# Mutating a minibinder against a DUF669 domain-containing protein

The target was a DUF669 domain-containing protein from Flavobacteriales.

Target sequence: MSELEKKQPNQLQAFDLMGDLPNLSEAKVIPADLTSEYWTPTQSGEFKLCFFQEIKNSTYTDEQTGETIELPCVVMIEQTSAGDLKTIRNGSKRLVASLEDALNTGKIIQGAPLKIEYLGKQKNATNAFQSDRWSVKPLYVG

Starting binder sequence: SALREIRIIRFYVEIAEQFSDPGDRFEIAQMGLRAAAKRGLTLEDVEAAAAEGLIDDPEELQLLERLAENPDDEEVIDELGKLYAEQ

Co-folded model of the target and the binder:
Amino acid sequence: MSELEKKQPNQLQAFDLMGDLPNLSEAKVIPADLTSEYWTPTQSGEFKLCFFQEIKNSTYTDEQTGETIELPCVVMIEQTSAGDLKTIRNGSKRLVASLEDALNTGKIIQGAPLKIEYLGKQKNATNAFQSDRWSVKPLYVG
Amino acid sequence: SALREIRIIRFYVEIAEQFSDPGDRFEIAQMGLRAAAKRGLTLEDVEAAAAEGLIDDPEELQLLERLAENPDDEEVIDELGKLYAEQ
């Protein structure tokens, strides 16, 4: 188990309660939270070092009307400077599009290490608003 | 029901509020406006919603009335999208 790549990306370890159990008081909380937090950058230059996980559709349903919308978002596991792991997501259309293209062209796969940097807002050519701009760079671990 | 299309707009606007990018909010809000218009938003629905306090911004009310009168009014959809994206 410790040296083999896991096929269960988001599951905690599972033990047979009738078998030998590890001492959980000595266990380290390393895995990201089972829930994800939305990453909302606040300043140009803010970045995260993360492992790409997937592009997942979030489905929203209004129970009163039955109206349903699906919006894609990027799910990633951030590694903080302290070495902690957090599951984060971001649904920015420009970020999602960049990662979809990278995934579809084979430039990244699940688990790929990335530096994702927020570059601030730039004016759109087609409307009066600004859009978030991103830099997405694969990392090399030697 | 009489307020179904207004609730559809509110649903999309509430989803849009989860996005920090105002261009993303603009696009999602417009999806809701187009969905409501396609499903038959009426002037009567808009006025009923206003009477119940669901629409208390005079600019929003005027624009929704115009959308109900002309579901394909791209200028109104653009202006409403801007209004919702800035909230």
């Amino acid at each position: 188990m410790s040296e083999l790549e896991k096929k269960q990306p988001n599951q905690l370890q599972a033990f047979d309660l009738m078998g030998d159990l590890p001492n959980l008081s000595e266990a380290k909380v390393i895995p990201a939270d089972l829930t994800s937090e939305y990453w909302t950058p606040t300043q140009s230059g803010e970045f995260k070092l993360c492992f790409f996980q997937e592009i997942k559709n979030s489905t929203y349903t209004d129970e009163q009307t039955g109206e349903t919308i699906e919006l894609p978002c990027v799910v990633m596991i951030e590694q903080t400077s302290a070495g902690d792991l957090k599951t984060i997501r971001n649904g920015s259309k420009r970020l999602v599009a960049s990662l979809e293209d990278a995934l579809n062209t084979g430039k990244i796969i699940q688990g790929a290490p990335l530096k994702i940097e927020y570059l601030g807002k730039q004016k759109n050519a087609t409307n009066a608003f600004q859009s978030d701009r991103w830099s997405v760079k694969p990392l090399y671990v030697g | 029901s009489a307020l179904r299309e207004i609730r559809i707009i509110r649903f999309y606007v509430e989803i849009a509020e989860q996005f920090s990018d105002p261009g993303d909010r603009f696009e999602i809000a417009q999806m809701g406006l187009r969905a409501a218009a396609k499903r038959g938003l009426t002037l009567e629905d808009v006025e009923a919603a206003a009477a119940e306090g669901l629409i208390d911004d005079p600019e929003e009310l005027q624009l929704l009335e115009r959308l109900a009168e002309n579901p394909d009014d791209e200028e109104v959809i653009d202006e409403l999208g801007k209004l919702y994206a800035e909230q």

Every structure and effect on binding below came from a prediction model, so each is a plausible guess and none is a measurement.

## The binder's first and second helices

The first mutant, Met31Lys, was predicted to be a looser partner for the target than the starting design. Met31, in the binder's second helix, had rested against target Ile69, and with lysine there the binder could not be placed reliably. A charged amine was probably a poor substitute for a greasy side chain beside isoleucine. The starting sequence remained the working design.

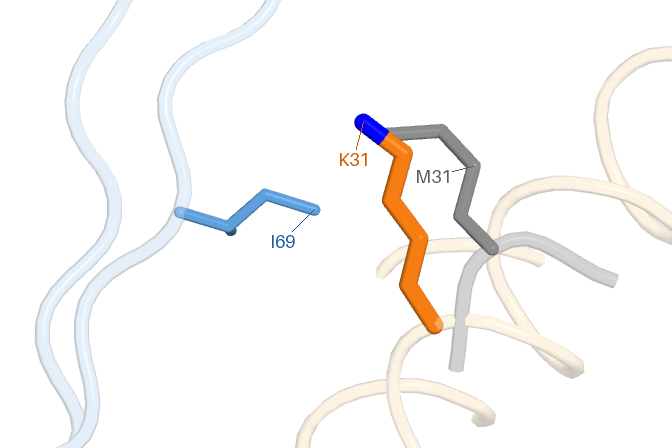
Met31Lys beside target Ile69, with the old side chain in gray, the new one in orange and the target in blue. These views use one predicted model apiece and draw its polar contacts as dashes; the discussion ignores those that don't recur across predictions.

Tyr12Asn, placed in the working design, appeared unfavorable to predicted binding. From the binder's first helix, Tyr12 had hydrogen-bonded to target Glu67 and lain against both that residue and Ile69. The mutant gave no dependable complex. Asparagine can donate hydrogen bonds too, but it presumably lacked the reach and broad surface of the ring.

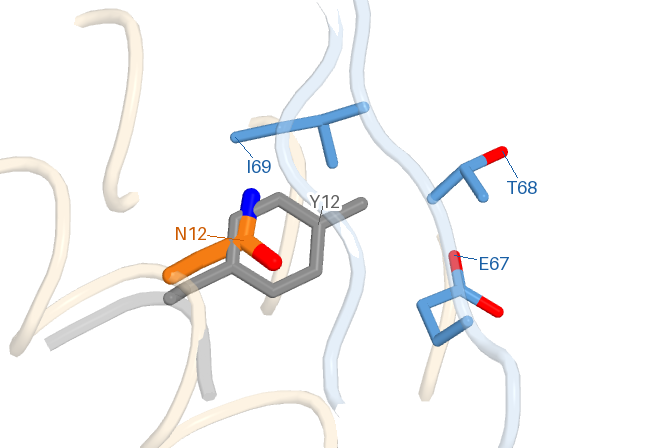
Tyr12Asn with target Glu67, Thr68 and Ile69.

The verdict on Ile8Thr was that it seemed to hurt modelled binding. Binder Ile8, one helical turn before Tyr12, had touched target Thr65 and Glu67, whereas the mutant's position on the target was uncertain. Threonine keeps the branched shape but is smaller and more polar, so it may have covered this patch less well.

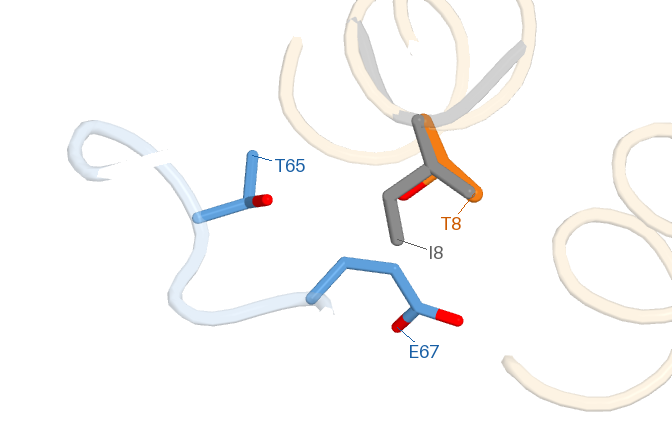
Ile8Thr laid onto the earlier design's pose, with target Thr65 and Glu67.

What Arg39Val did to computed binding was essentially nothing. Arg39, in the binder's second helix, had formed a salt bridge with target Glu67, while valine made no consistent contact with the target. The bridge therefore looked dispensable, perhaps because water competes well for charged groups. With no gain, the mutation was not kept.

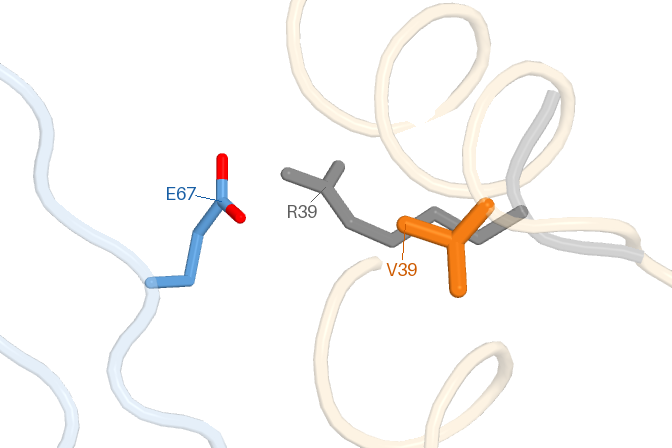
Arg39Val with target Glu67.

With Glu27Leu engineered in, the binder was expected to hold the target more loosely. Glu27, also in the binder's second helix, had lain alongside target Lys93, and the leucine mutant found no convincing binding mode. Although the original contact was not a salt bridge, a negative side chain may have suited the lysine's surroundings better than a hydrocarbon.

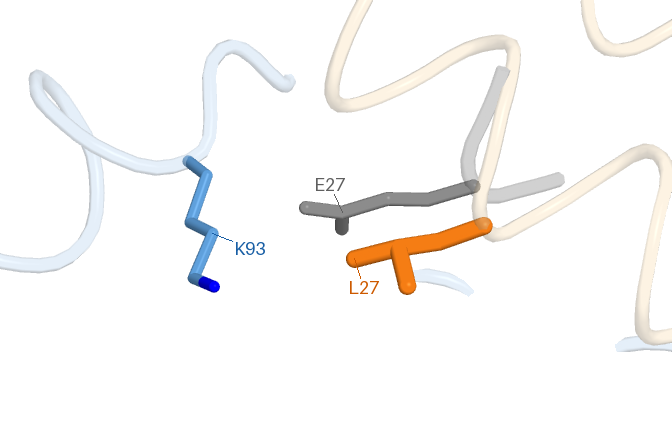
Glu27Leu with target Lys93.

Tyr12Phe seemed to work against binding in the prediction. It kept the ring that had met target Glu67 and Ile69 and removed only the hydroxyl that had bonded to Glu67, yet the complex became uncertain. This suggested that the ring alone was insufficient. Read alongside the asparagine mutant, it pointed to a need for a hydrogen-bond donor held at a particular distance. The working design was still the starting sequence.

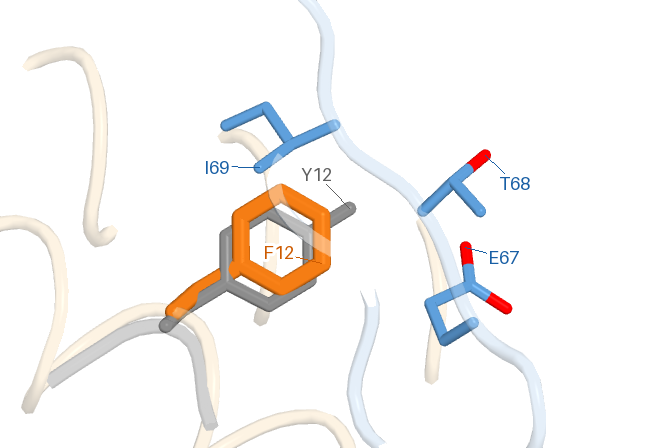
Tyr12Phe with target Glu67, Thr68 and Ile69.

## Nonpolar contacts with target Tyr60, Ile69, Leu71 and Phe129

For Ile15Val, the prediction was that it helped binding. Ile15, in the binder's first helix, had contacted target Tyr60, and valine met both Tyr60 and Ile69. Elsewhere, binder Ile8 lost touch with target Thr65, and binder Met31 with target Ile69. Since a smaller side chain gained a neighbor, trimming a carbon may have let the helix settle differently. Val15 joined the working design.

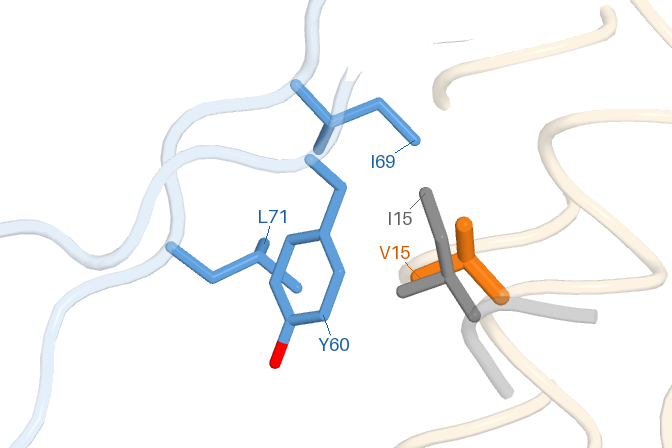
Ile15Val with target Tyr60, Ile69 and Leu71.

The effect of Phe26Met, relative to this new working design, was to improve computed binding. Both the old and new side chains, in the binder's second helix, leaned on target Phe129, while binder Arg7 lost its hydrogen bond to target Gln64. Those contacts did not explain the gain, though flexible methionine may fit an aromatic face more easily than a rigid ring does. Met26 was carried forward with Val15.

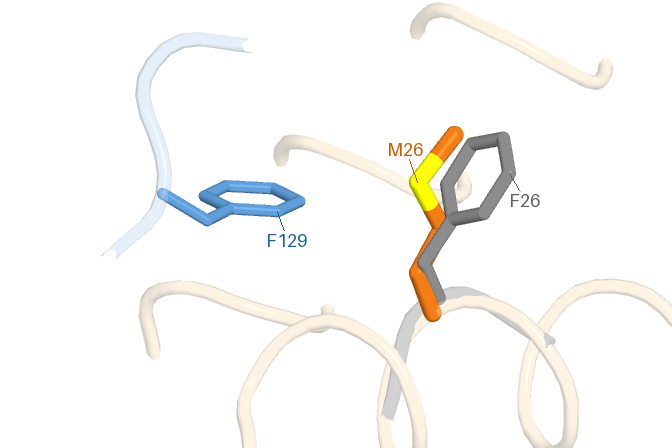
Phe26Met with target Phe129.

When Met31Lys was engineered into this updated binder, the target was predicted to find it much the same partner. Binder Met31 now sat against target Leu71, which the lysine only grazed, and binder Ile8 regained its contact with target Thr65. The same mutation had been harmful in the starting design, so its cost apparently depended on the rest of the interface, which may by now have relied less on this position. Methionine stayed.

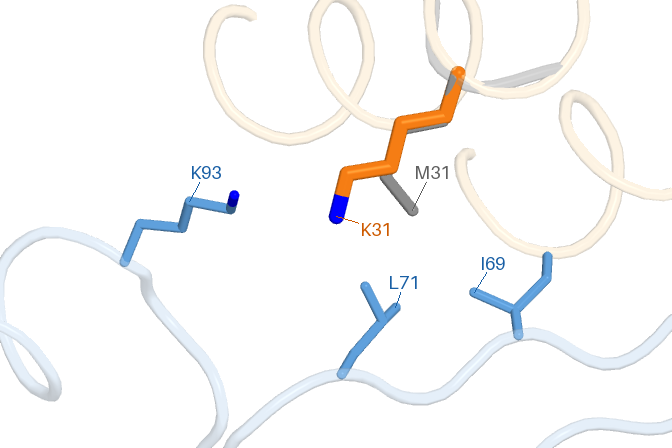
Met31Lys with target Ile69, Leu71 and Lys93.

## The binder's first helix and the loop after it

Asp21Glu appeared strongly unfavorable to predicted binding. In the binder's loop, Asp21 had nestled against target Ser131 and hydrogen-bonded with target Asp132, including to its backbone, despite the nearby like charge. The glutamate mutant had no trustworthy placement. Because the charge was unchanged, geometry was the likely problem: an extra methylene could push the carboxylate past its backbone partner.

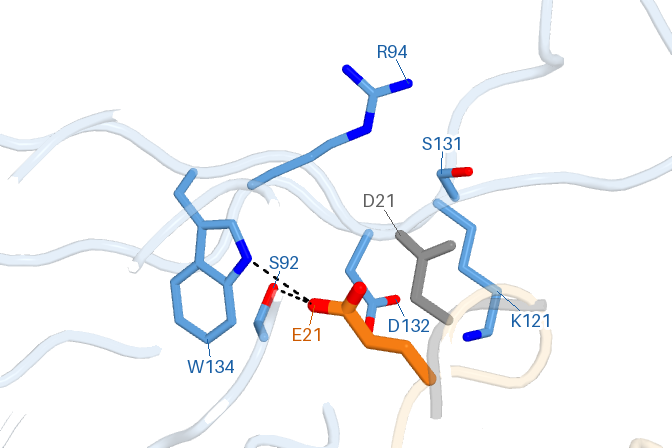
Asp21Glu with target residues including Lys121, Ser131 and Asp132.

The reading on Arg7Leu was that it hurt modelled binding. Arg7, in the binder's first helix, had lain against target Gln64. Leucine touched both Gln64 and Thr65, and binder Ile8 also picked up target Thr65, so the contacts gave no obvious reason for the loss. Arginine's long, charged side chain may simply have suited this polar, acidic stretch of the target better.

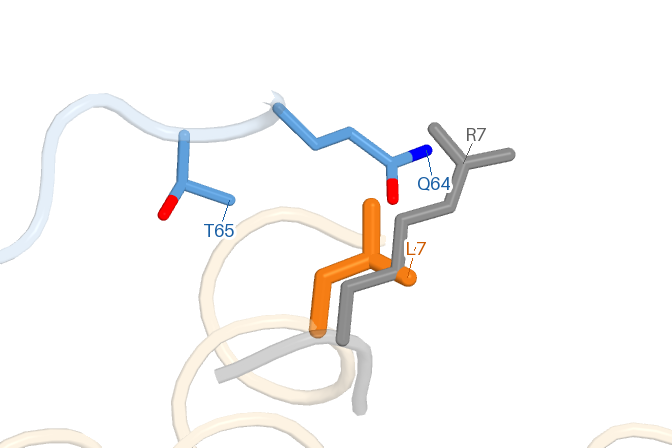
Arg7Leu with target Gln64 and Thr65.

What Val15Phe did to computed binding was reduce it sharply. Binder Val15 had fitted against target Tyr60 and Ile69, but with phenylalanine no reliable complex emerged. Valine had already outperformed isoleucine here, so the simplest inference was a tight space in which a bulky ring would hold the helix away from the target.

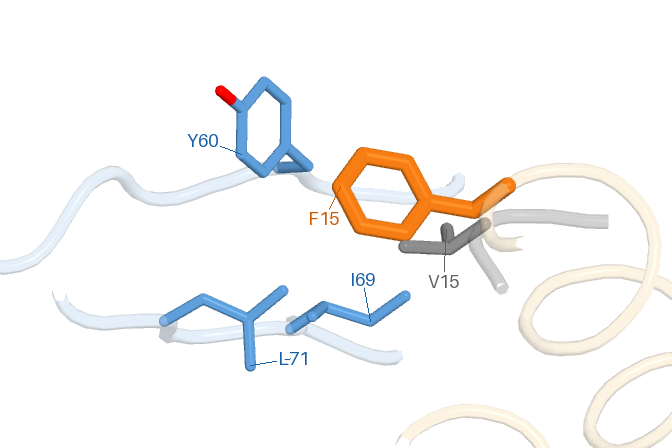
Val15Phe with target Tyr60, Ile69 and Leu71.

Engineering in Tyr12Lys was predicted to give the target a far looser partner. Binder Tyr12 had still been bonding to target Glu67 and covering Ile69, and the lysine mutant could not be positioned with any certainty. Lysine could in principle pair with glutamate, but an opposite charge on a flexible chain was apparently no replacement for a hydroxyl on a rigid ring.

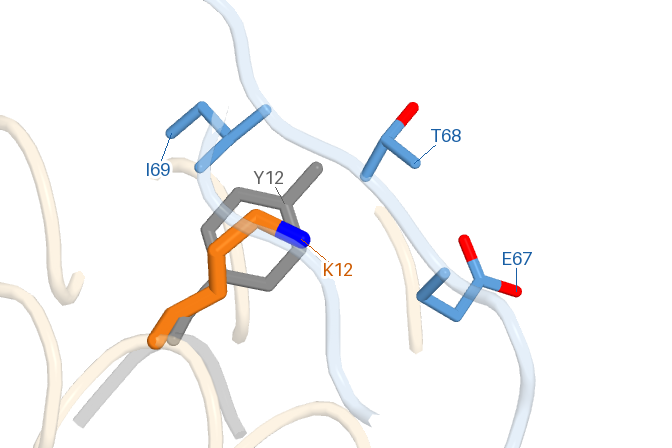
Tyr12Lys with target Glu67, Thr68 and Ile69.

Arg7Tyr, set into the working design, seemed detrimental to predicted binding. Tyrosine met target Gln64 just as arginine had, so again the contacts did not account for the result. Both replacements at binder position 7 removed a positive charge, which hinted that charge or polar reach mattered there. The working design still carried only Ile15Val and Phe26Met.

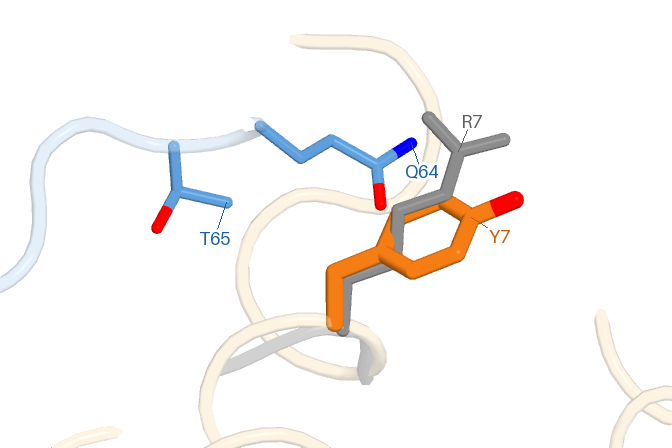
Arg7Tyr with target Gln64 and Thr65.

## Where the binder's loop meets its second helix

The verdict on Gly23Ser was that it seemed to help modelled binding. Gly23, near the start of the binder's second helix, had only brushed target Phe129. Serine formed hydrogen bonds with target Asn124, Asn127 and Ser131, while binder Lys82 lost its contact with target Phe129. A small hydroxyl can both donate and accept, and it probably engaged a polar cluster that glycine had left unused. Ser23 entered the working design.

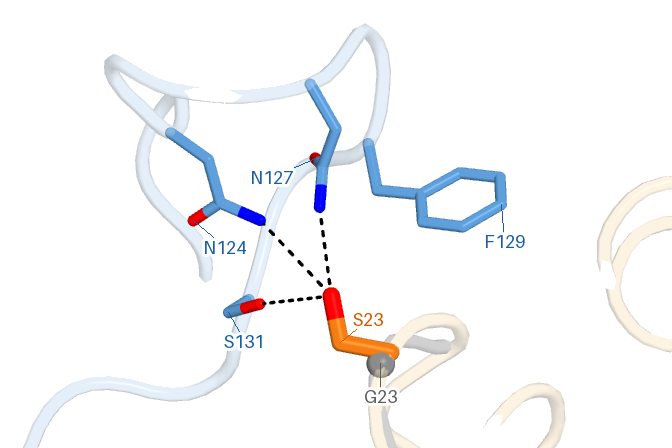
Gly23Ser with target Asn124, Asn127, Phe129 and Ser131.

Relative to that design, Pro22Thr reduced computed binding. Binder Pro22 had sat against target Phe129 and Gln130, and threonine kept only Phe129. Hydrogen bonds also disappeared between binder Ser20 and target Lys121, binder Asp21 and target Ser131, and binder Ser23 and target Asn127, although binder Lys82 returned to target Phe129. Proline restricts the backbone, so it may have been holding its neighbors in bonding position at the start of the helix.

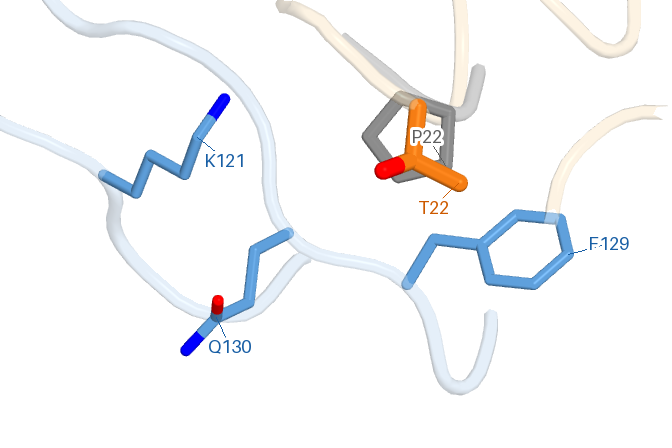
Pro22Thr with target Lys121, Phe129 and Gln130.

With Asp21His built in, the binder was expected to be a much looser partner. Binder Asp21 had been hydrogen-bonding to target Ser131 and the backbone of Asp132, and the mutant yielded no credible arrangement. Histidine removed the like charge beside target Asp132, but any benefit was evidently outweighed. As with glutamate, a larger side chain probably could not reproduce the short aspartate's bonds, and Asp21 was retained.

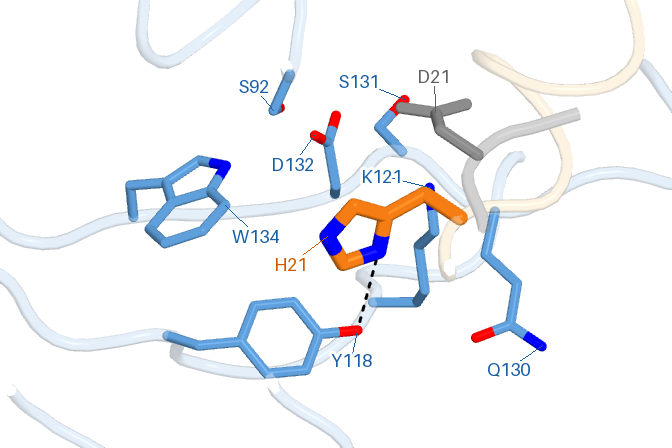
Asp21His with target residues including Lys121, Gln130, Ser131 and Asp132.

## The interface as a whole

The best design combined Ile15Val, Phe26Met and Gly23Ser. It was predicted to bind far better than the starting design, and its interface was modelled with confidence.

Final binder sequence: SALREIRIIRFYVEVAEQFSDPSDRMEIAQMGLRAAAKRGLTLEDVEAAAAEGLIDDPEELQLLERLAENPDDEEVIDELGKLYAEQ

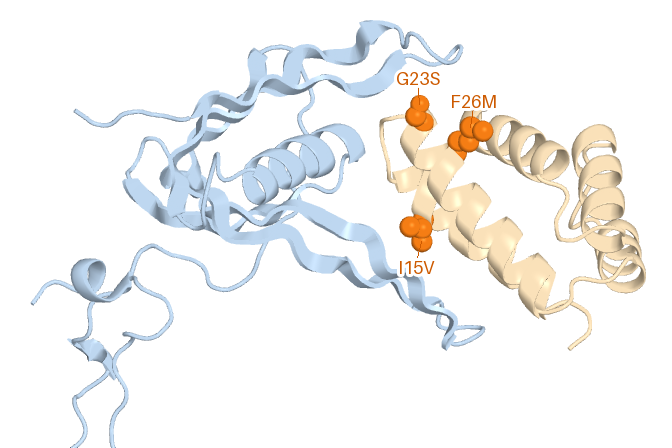
The whole final complex, with the target in pale blue, the binder in pale orange and the side chains that differ from the start as orange spheres.

Along the target's stretch from Tyr60 to Leu71, the predictions favored a closely fitted helix. Binder position 12 wanted tyrosine, with its ring against target Ile69 and its hydroxyl on Glu67. Binder position 15 favored a small nonpolar valine, position 8 isoleucine over threonine, and position 7 arginine. Binder Phe11 lay broadly across this surface, and binder Phe19 and Ile28 met target Leu71, but none of these was mutated, so their importance was untested.

Around target Asn124 to Asp132, the predictions favored a short aspartate at binder position 21, a rigid proline at 22 and a small hydrogen-bonding serine at 23, with methionine at 26 against target Phe129. Binder Glu27 was preferred to leucine beside target Lys93. The salt bridge from binder Arg39 seemed optional, and binder position 31 tolerated lysine only in the later background.

The changes to avoid, by these predictions, were added bulk at binder positions 15 and 21, replacement of Tyr12 or Pro22, and uncharged, greasier side chains in place of Arg7 or Glu27.